Scientist: The target is a MarR family DNA-binding transcriptional regulator from Bacillota.

Target sequence: MSKMISEKQEAINQVCEFIDDIYYQYASSFGITDTELSILYALSEHDGEYLQSDICREWSYSLQTIHTTIKNMEKRGLIELICKAGNKKNKYIHLTAAGKKLVDSIMIPLITAEEEALGMLSAEEQDILLPILQKYANALKESIGKIERNPL

Starting minibinder: SRERREIEEAFKRAFKFKRRLYRLIRPVMRALGISPSSPQYQAFRREMRELGQAIRRAKEALLRRVS

Predicted starting complex, target first:
Amino acid sequence: MSKMISEKQEAINQVCEFIDDIYYQYASSFGITDTELSILYALSEHDGEYLQSDICREWSYSLQTIHTTIKNMEKRGLIELICKAGNKKNKYIHLTAAGKKLVDSIMIPLITAEEEALGMLSAEEQDILLPILQKYANALKESIGKIERNPL
Amino acid sequence: SRERREIEEAFKRAFKFKRRLYRLIRPVMRALGISPSSPQYQAFRREMRELGQAIRRAKEALLRRVS
Repeated sequence: MSKMISEKQEAINQVCEFIDDIYYQYASSFGITDTELSILYALSEHDGEYLQSDICREWSYSLQTIHTTIKNMEKRGLIELICKAGNKKNKYIHLTAAGKKLVDSIMIPLITAEEEALGMLSAEEQDILLPILQKYANALKESIGKIERNPL
Repeated sequence: SRERREIEEAFKRAFKFKRRLYRLIRPVMRALGISPSSPQYQAFRREMRELGQAIRRAKEALLRRVS
């Protein structure tokens, strides 16, 4: 099993797990889950409003996981669910005033730290980072797509 | 079965890795001034949905073969 994974792939996996642990510890320091941190991050980028179904699709969380997380945030008064034009299937997540204060207190320091860390890279490294990540994500999509077309 | 369990575990890792990519790319786009409302960011959101769909379809195809 492990012998099928190249040394380069193993090193990439270890870096990704290291980064995951950093975010997990950050969320834990505020008493929130990693899933909650992801939702807060998404809301901060969309002016406090986000279609609930888009979170599931974009972040690949189960509907059950998202539903549980959203209900807990609603109970805490951090968000409200809004059905637009009488469509109860298209619920939007909207930050309350209390939710926005919490989001800002968690996300502003995190965003600042992310920008500082990127700035510690050389100018050349900063310029190529996004193209490399996007190229790899697209290559992964193509390679995984072959599995569906040519299963075992 | 053992094969089914191995497929389930492999795809749990694939979904986790996809979320890691999403988590890594977003701050870089922000630092480069790419607004969440921009067409470039919206295309990135679509790409992440498509990657998730590709992972899900590959998992389902493999599970059908071992059932």

Colleague: Every structure and effect here is computed, resting on a model's assessment of the predicted interface rather than on measurement.

Scientist: What happens with the binder edits L21Q and A54R?

Colleague: The design ranks far lower, so the start remains the baseline. L21 rests against target A137, whereas glutamine only grazes that patch. R54 leans on target K141 and comes near the similarly charged target R149. Lost hydrophobic contact and charge repulsion are both plausible causes, and this trial cannot separate them.

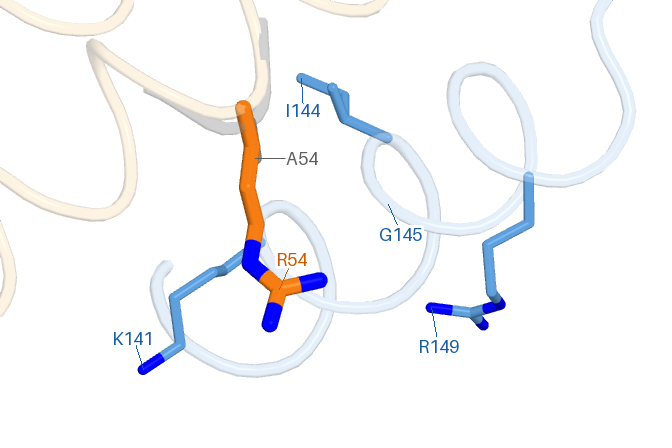
Binder edit A54R near target K141, I144 and R149, with the old side chain gray, the new one orange and target residues blue. Each close-up shows one of several predicted models, with close polar atoms joined by dashes; the text goes by what most predictions agree on, which may be fewer bonds.

Scientist: What about R20V alone?

Colleague: It is predicted to be advantageous and enters the baseline. Arginine forms a salt bridge with target D20. Valine gives that up, stays against target C16 and D20, and adds target I19, while binder K16 pairs with target E17. Despite the nearby acids, this spot seems to suit a compact hydrophobic side chain.

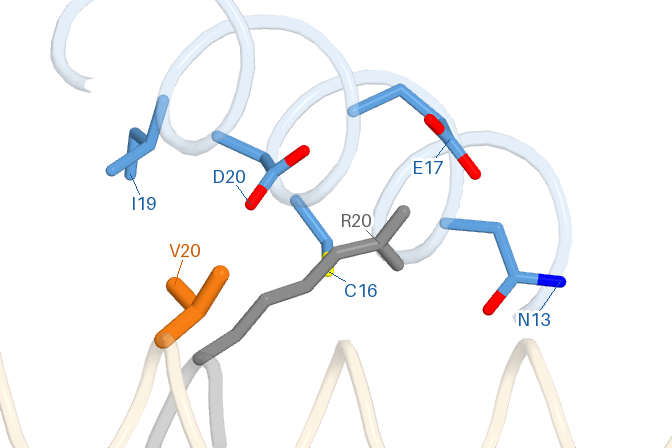
R20V beside target C16, E17, I19 and D20.

Scientist: How do L24K and E47Q fare?

Colleague: They make a poorer predicted binder. K24 keeps leucine's contact with target I19 and hydrogen-bonds to target Y23. Q47 bonds to target N138, which glutamate only brushes, and to the backbone of target Q134. Burying a lysine may cost more than these bonds repay, though neither edit is isolated.

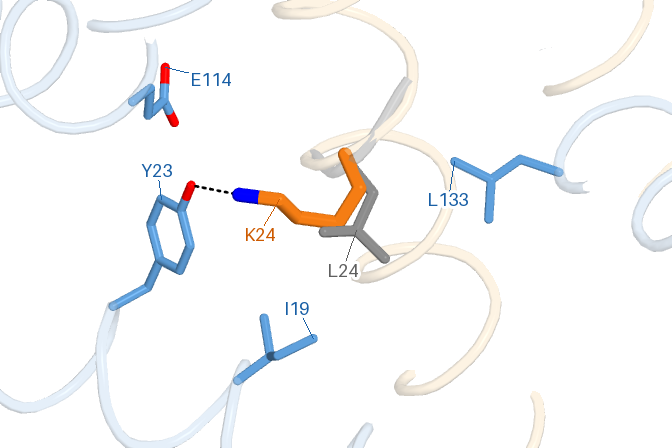
L24K among target I19, Y23, E114 and L133.

Scientist: And F15E?

Colleague: It is predicted to be tolerated, with no real change, and the baseline stays. Glutamate lies against target S60 just as phenylalanine does, suggesting that the aromatic ring is dispensable.

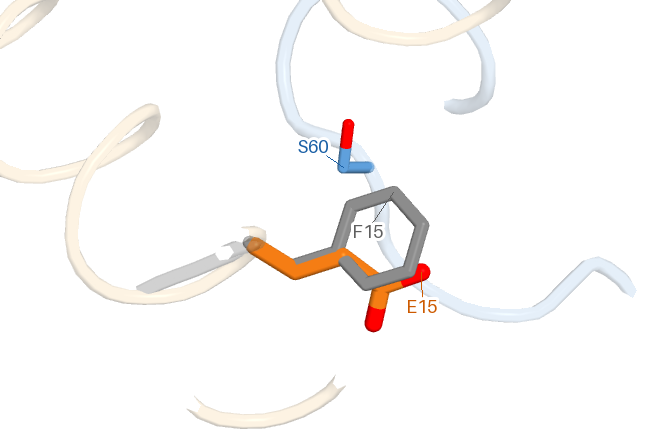
F15E next to target S60.

Scientist: What if F15L comes with L51V?

Colleague: That pair ranks lower. L15 scarcely reaches target S60. L51 contacts target L140 and K141, but the shorter valine retains only K141. Since position 15 accepts glutamate, the lost hydrophobic contact at 51 is the likelier cause.

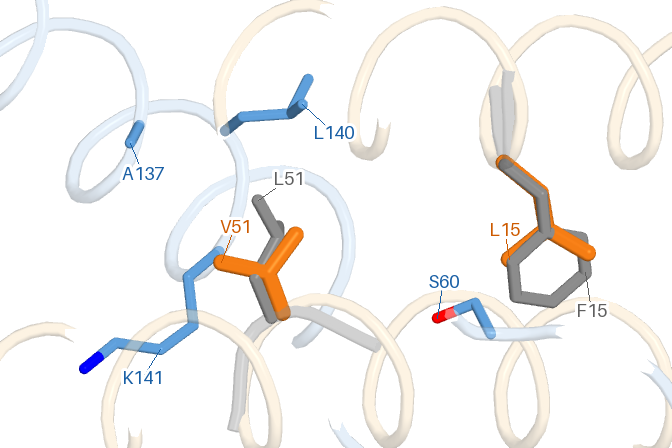
L51V and F15L with target S60, L140 and K141.

Scientist: What comes of V28M, P36E and A61L?

Colleague: Together they are predicted to be damaging. M28 adds target L133 to the leucines that valine touches, and L61 adds target P151, but binder R65 loses its hold on that proline. Replacing P36 also puts a negative charge beside target E45. Either repulsion or the displaced arginine could outweigh the extra packing.

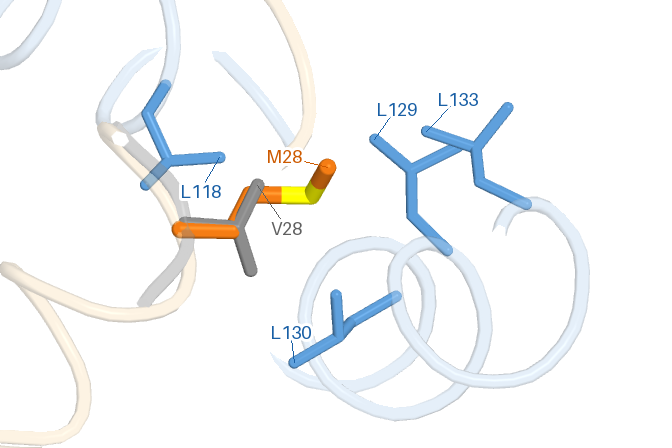
V28M among target L118, L129, L130 and L133.

Scientist: And the trial with A14L, V28L and L32R?

Colleague: It ranks higher, and all three edits carry forward. L14 reaches target I144, where alanine has no lasting contact. L28 keeps valine's partners, target L118, L129 and L130. R32 lies more fully against target L130 than leucine does and hydrogen-bonds to the backbone of target D127. Fuller coverage of hydrophobic surface may explain the gain, but the credit belongs to the set.

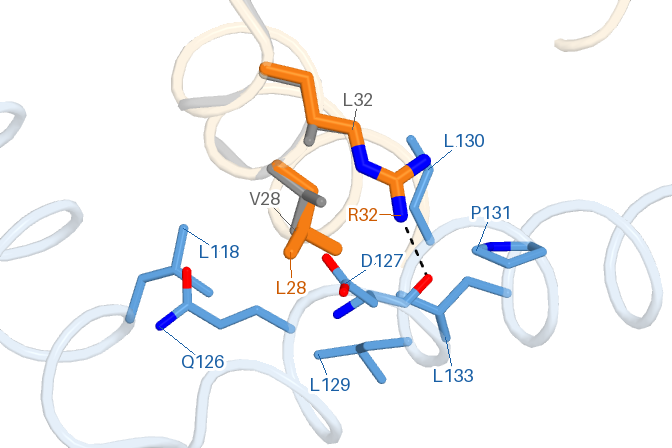
V28L and L32R with target L118, D127, L129 and L130.

Scientist: How about F17H, R49I and A54V?

Colleague: The ranking hardly moves, so they are not kept. H17 retains target C16 and adds N13, but loses phenylalanine's contacts with target I12, Y136 and L140. I49 sheds both a salt bridge to target E58 and a possible repulsion from target R57. V54 sits more firmly than alanine against target K141 and I144. Gains and losses may cancel.

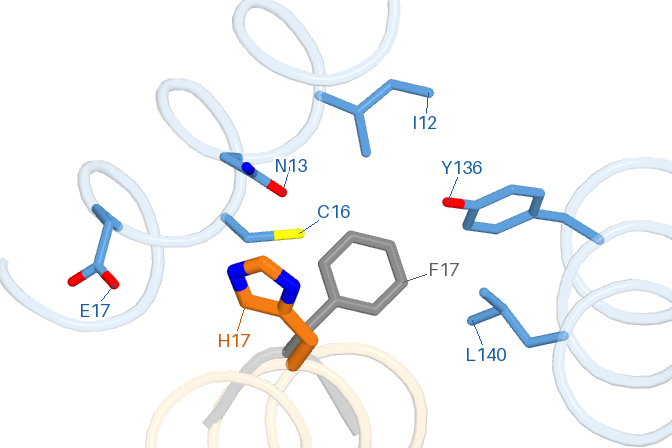
F17H near target I12, N13, C16, Y136 and L140.

Scientist: What do Y41I, E47Q and R49V do?

Colleague: They are predicted to be tolerated, leaving the baseline in place. I41 loses tyrosine's hydrogen bond to target E45. Q47 trades a salt bridge with target K141 for hydrogen bonds to target N138 and the Q134 backbone. V49 still touches target R57 and E58, without arginine's charge. These polar contacts appear replaceable.

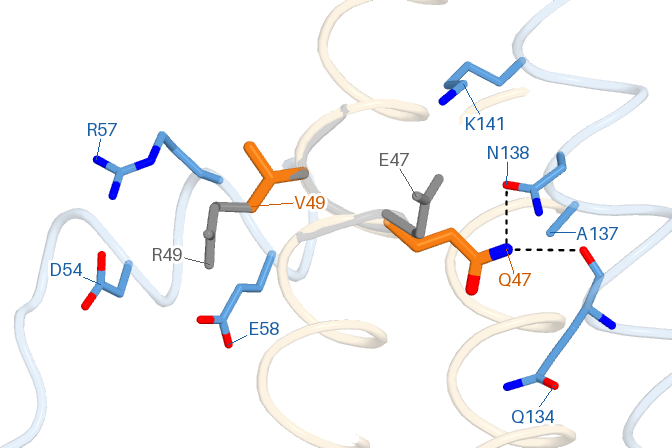
R49V and E47Q with target R57, E58, Q134, N138 and K141.

Scientist: Suppose the edits are F15N, A31K and A58N.

Colleague: The result is a poorer predicted binder. N15 keeps target S60, K31 meets target L118 more fully, and N58 keeps target I147 while bonding to the backbone of target I144 and E148. Those contacts do not explain the drop. Elsewhere, binder R19 exchanges backbone bonds to target W59 and S60 for a salt bridge with target D20, with uncertain effect.

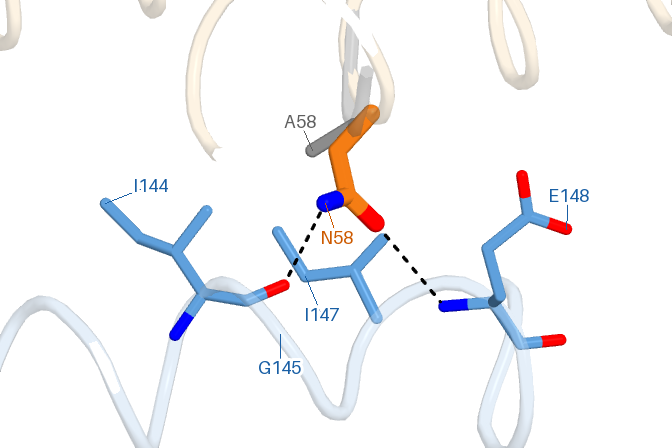
A58N beside target I144, I147 and E148.

Scientist: Where do M29I and P36H land?

Colleague: About level with the baseline, which stays. I29 preserves methionine's contact with target L130. H36 touches target E45 as proline does and adds a hydrogen bond to its backbone, while binder E47 loses its salt bridge to target K141. The added bond brings no evident net benefit.

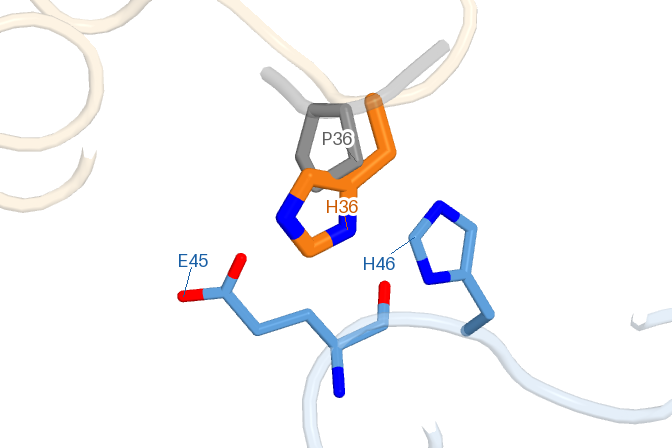
P36H near target E45 and H46.

Scientist: What does Q53E change?

Colleague: The rank is essentially unchanged, and the edit is left out. Neither side chain makes a lasting contact with the target, which probably explains why an added charge matters so little.

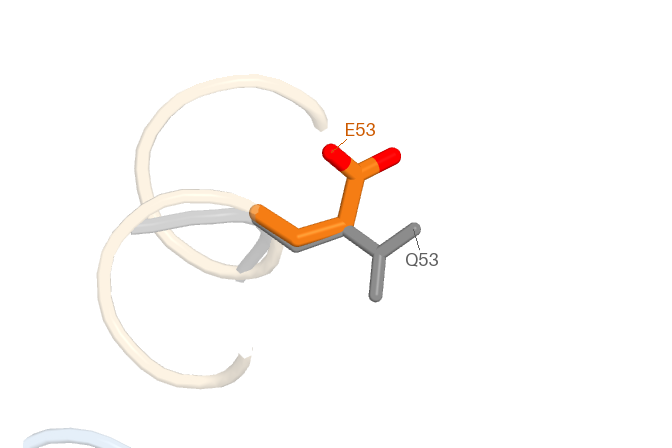
Q53E, with no target residue close enough to draw.

Scientist: And K18Q?

Colleague: It is predicted to be tolerated, but is not adopted. Glutamine reproduces lysine's hydrogen bonds to target S60 and the backbone of target E58. Hydrogen bonding seems to be enough here, without a positive charge.

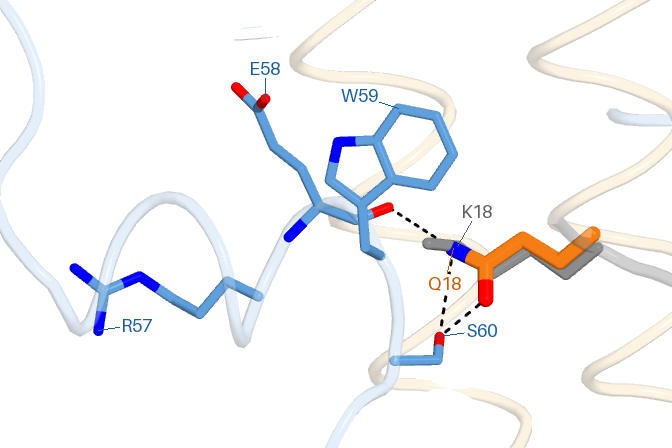
K18Q alongside target E58, W59 and S60.

Scientist: How does F17I with P27I compare?

Colleague: It gives a better predicted binder and becomes the baseline. Of phenylalanine's partners, I17 keeps only target C16, while binder L21 gains target Y136, and binder R19 and R23 form salt bridges with target D20. I27 touches target E114 as proline does. Proline within a helix lacks a backbone hydrogen bond, so replacing it may steady the first helix, though either edit could be responsible.

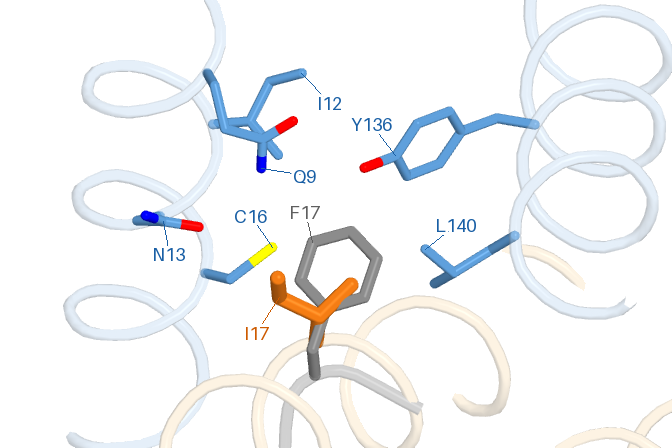
F17I near target I12, C16, Y136 and L140.

Scientist: What about I17L and Y22M?

Colleague: They rank about the same and are not carried forward. L17 regains target Y136 and L140. M22 loses tyrosine's hydrogen bond to target E58 but lies against that residue and target W59. The changes may offset each other, or both may matter little.

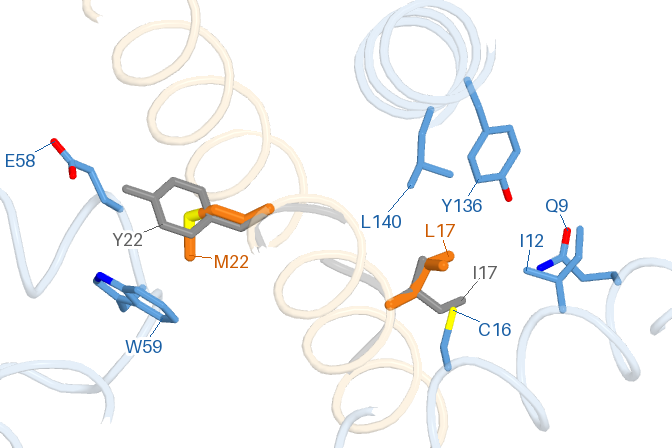
I17L and Y22M with target C16, E58, W59, Y136 and L140.

Scientist: What is the effect of I25D?

Colleague: It is predicted to be damaging. Isoleucine nestles against target L130, L133 and Q134. Aspartate keeps only L130, and binder M29 loses its contact with that same leucine. A short, charged side chain probably pays to shed water here while covering less hydrophobic surface.

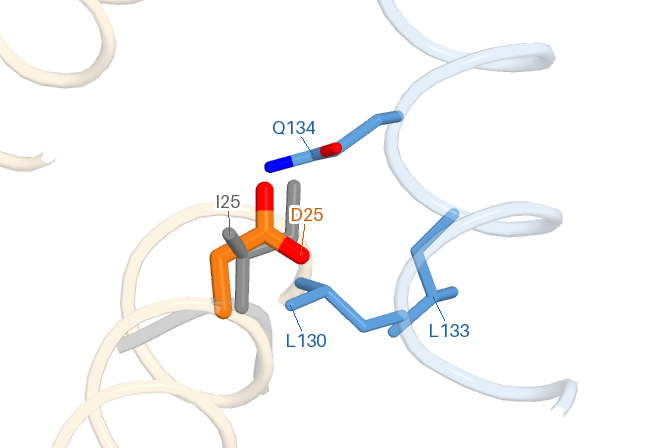
I25D beside target L130, L133 and Q134.

Scientist: And I17F together with V20R?

Colleague: Restoring those starting residues ranks lower, so the baseline holds. F17 recovers target Y136 and L140, while binder L21 loses Y136. R20 regains its salt bridge to target D20 but leaves target C16 and I19, and binder R19 and R23 lose their own bridges to D20. This fits the earlier preference for valine at 20, although phenylalanine may contribute.

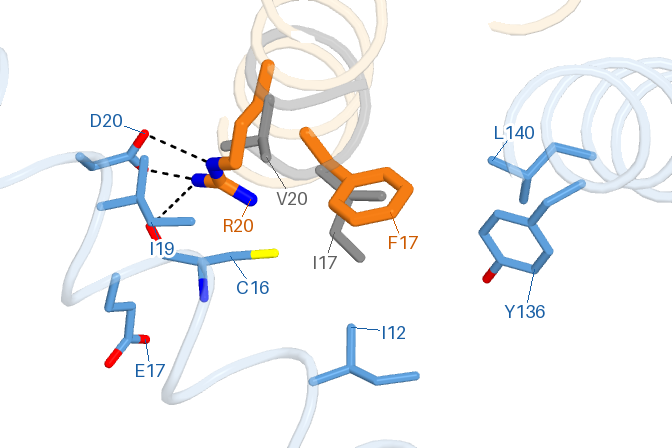
V20R and I17F with target C16, I19, D20, Y136 and L140.

Scientist: How does K16R do?

Colleague: It ranks level with the baseline and is not kept. Lysine only skims target E17 and D20. Arginine contacts both, reaches target C16 and forms a salt bridge with D20, while binder V20 loses touch with that aspartate. Another charge pair here seems to add little.

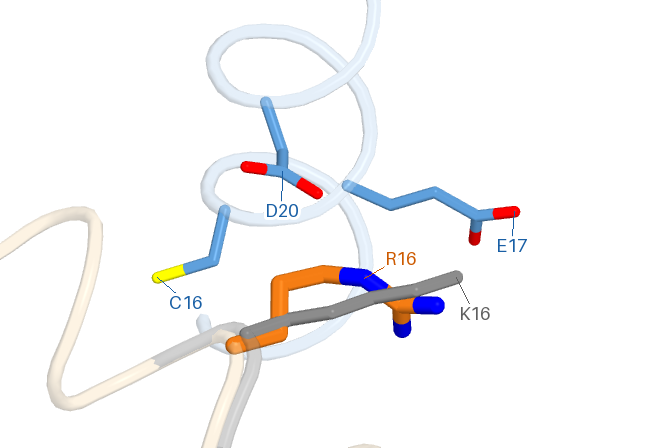
K16R near target C16, E17 and D20.

Scientist: Which design is best overall?

Colleague: The one carrying A14L, F17I, R20V, P27I, V28L and L32R. It ranks far higher than the start, and its interface is predicted with confidence.

Final sequence: SRERREIEEAFKRLFKIKRVLYRLIRILMRARGISPSSPQYQAFRREMRELGQAIRRAKEALLRRVS

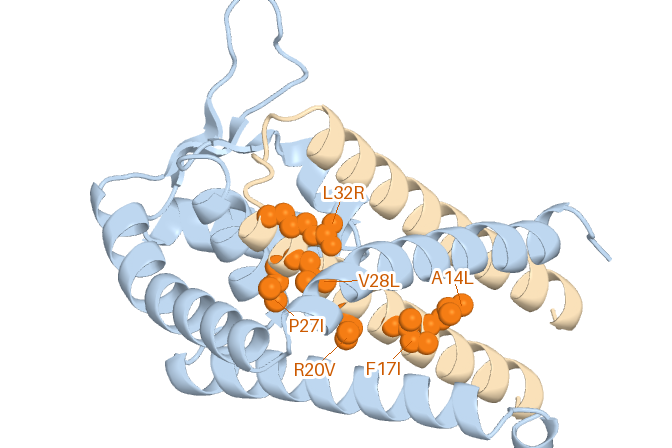
The whole final complex, with the target pale blue, the binder pale orange and side chains that differ from the start as orange spheres.

Scientist: What does this target want from a binder?

Colleague: The predictions favor a hydrophobic face along the binder's first helix. The clearest evidence is for compact valine at 20, against target C16 and I19, and isoleucine at 25, against target L130 and L133. Binder L21, L24 and L28 extend that face, while L14 and the second helix's L51, I55 and A58 cover target L140, I144 and I147. L14, L28 and R32 are favored as a group, as are I17 and I27.

Around this core, binder arginines meet target acids: R19 and R23 pair with target D20, R26 with target E45, R30 with target E114 and E115, and R45 with target D54 and E58. No trial replaces them, so their importance is inferred from contacts. Position 18 accepts a neutral hydrogen bond donor, and 15, 16 and 53 allow some variation.

The predictions disfavor aspartate at 25 and arginine at 20. Combined edits also caution against polar side chains at 21, 24 and 58, a shorter one at 51, an acid at 36 beside target E45, and a positive charge at 54 near target R149. Overall, they favor preserving the hydrophobic fit over adding hydrogen bonds or salt bridges at its expense.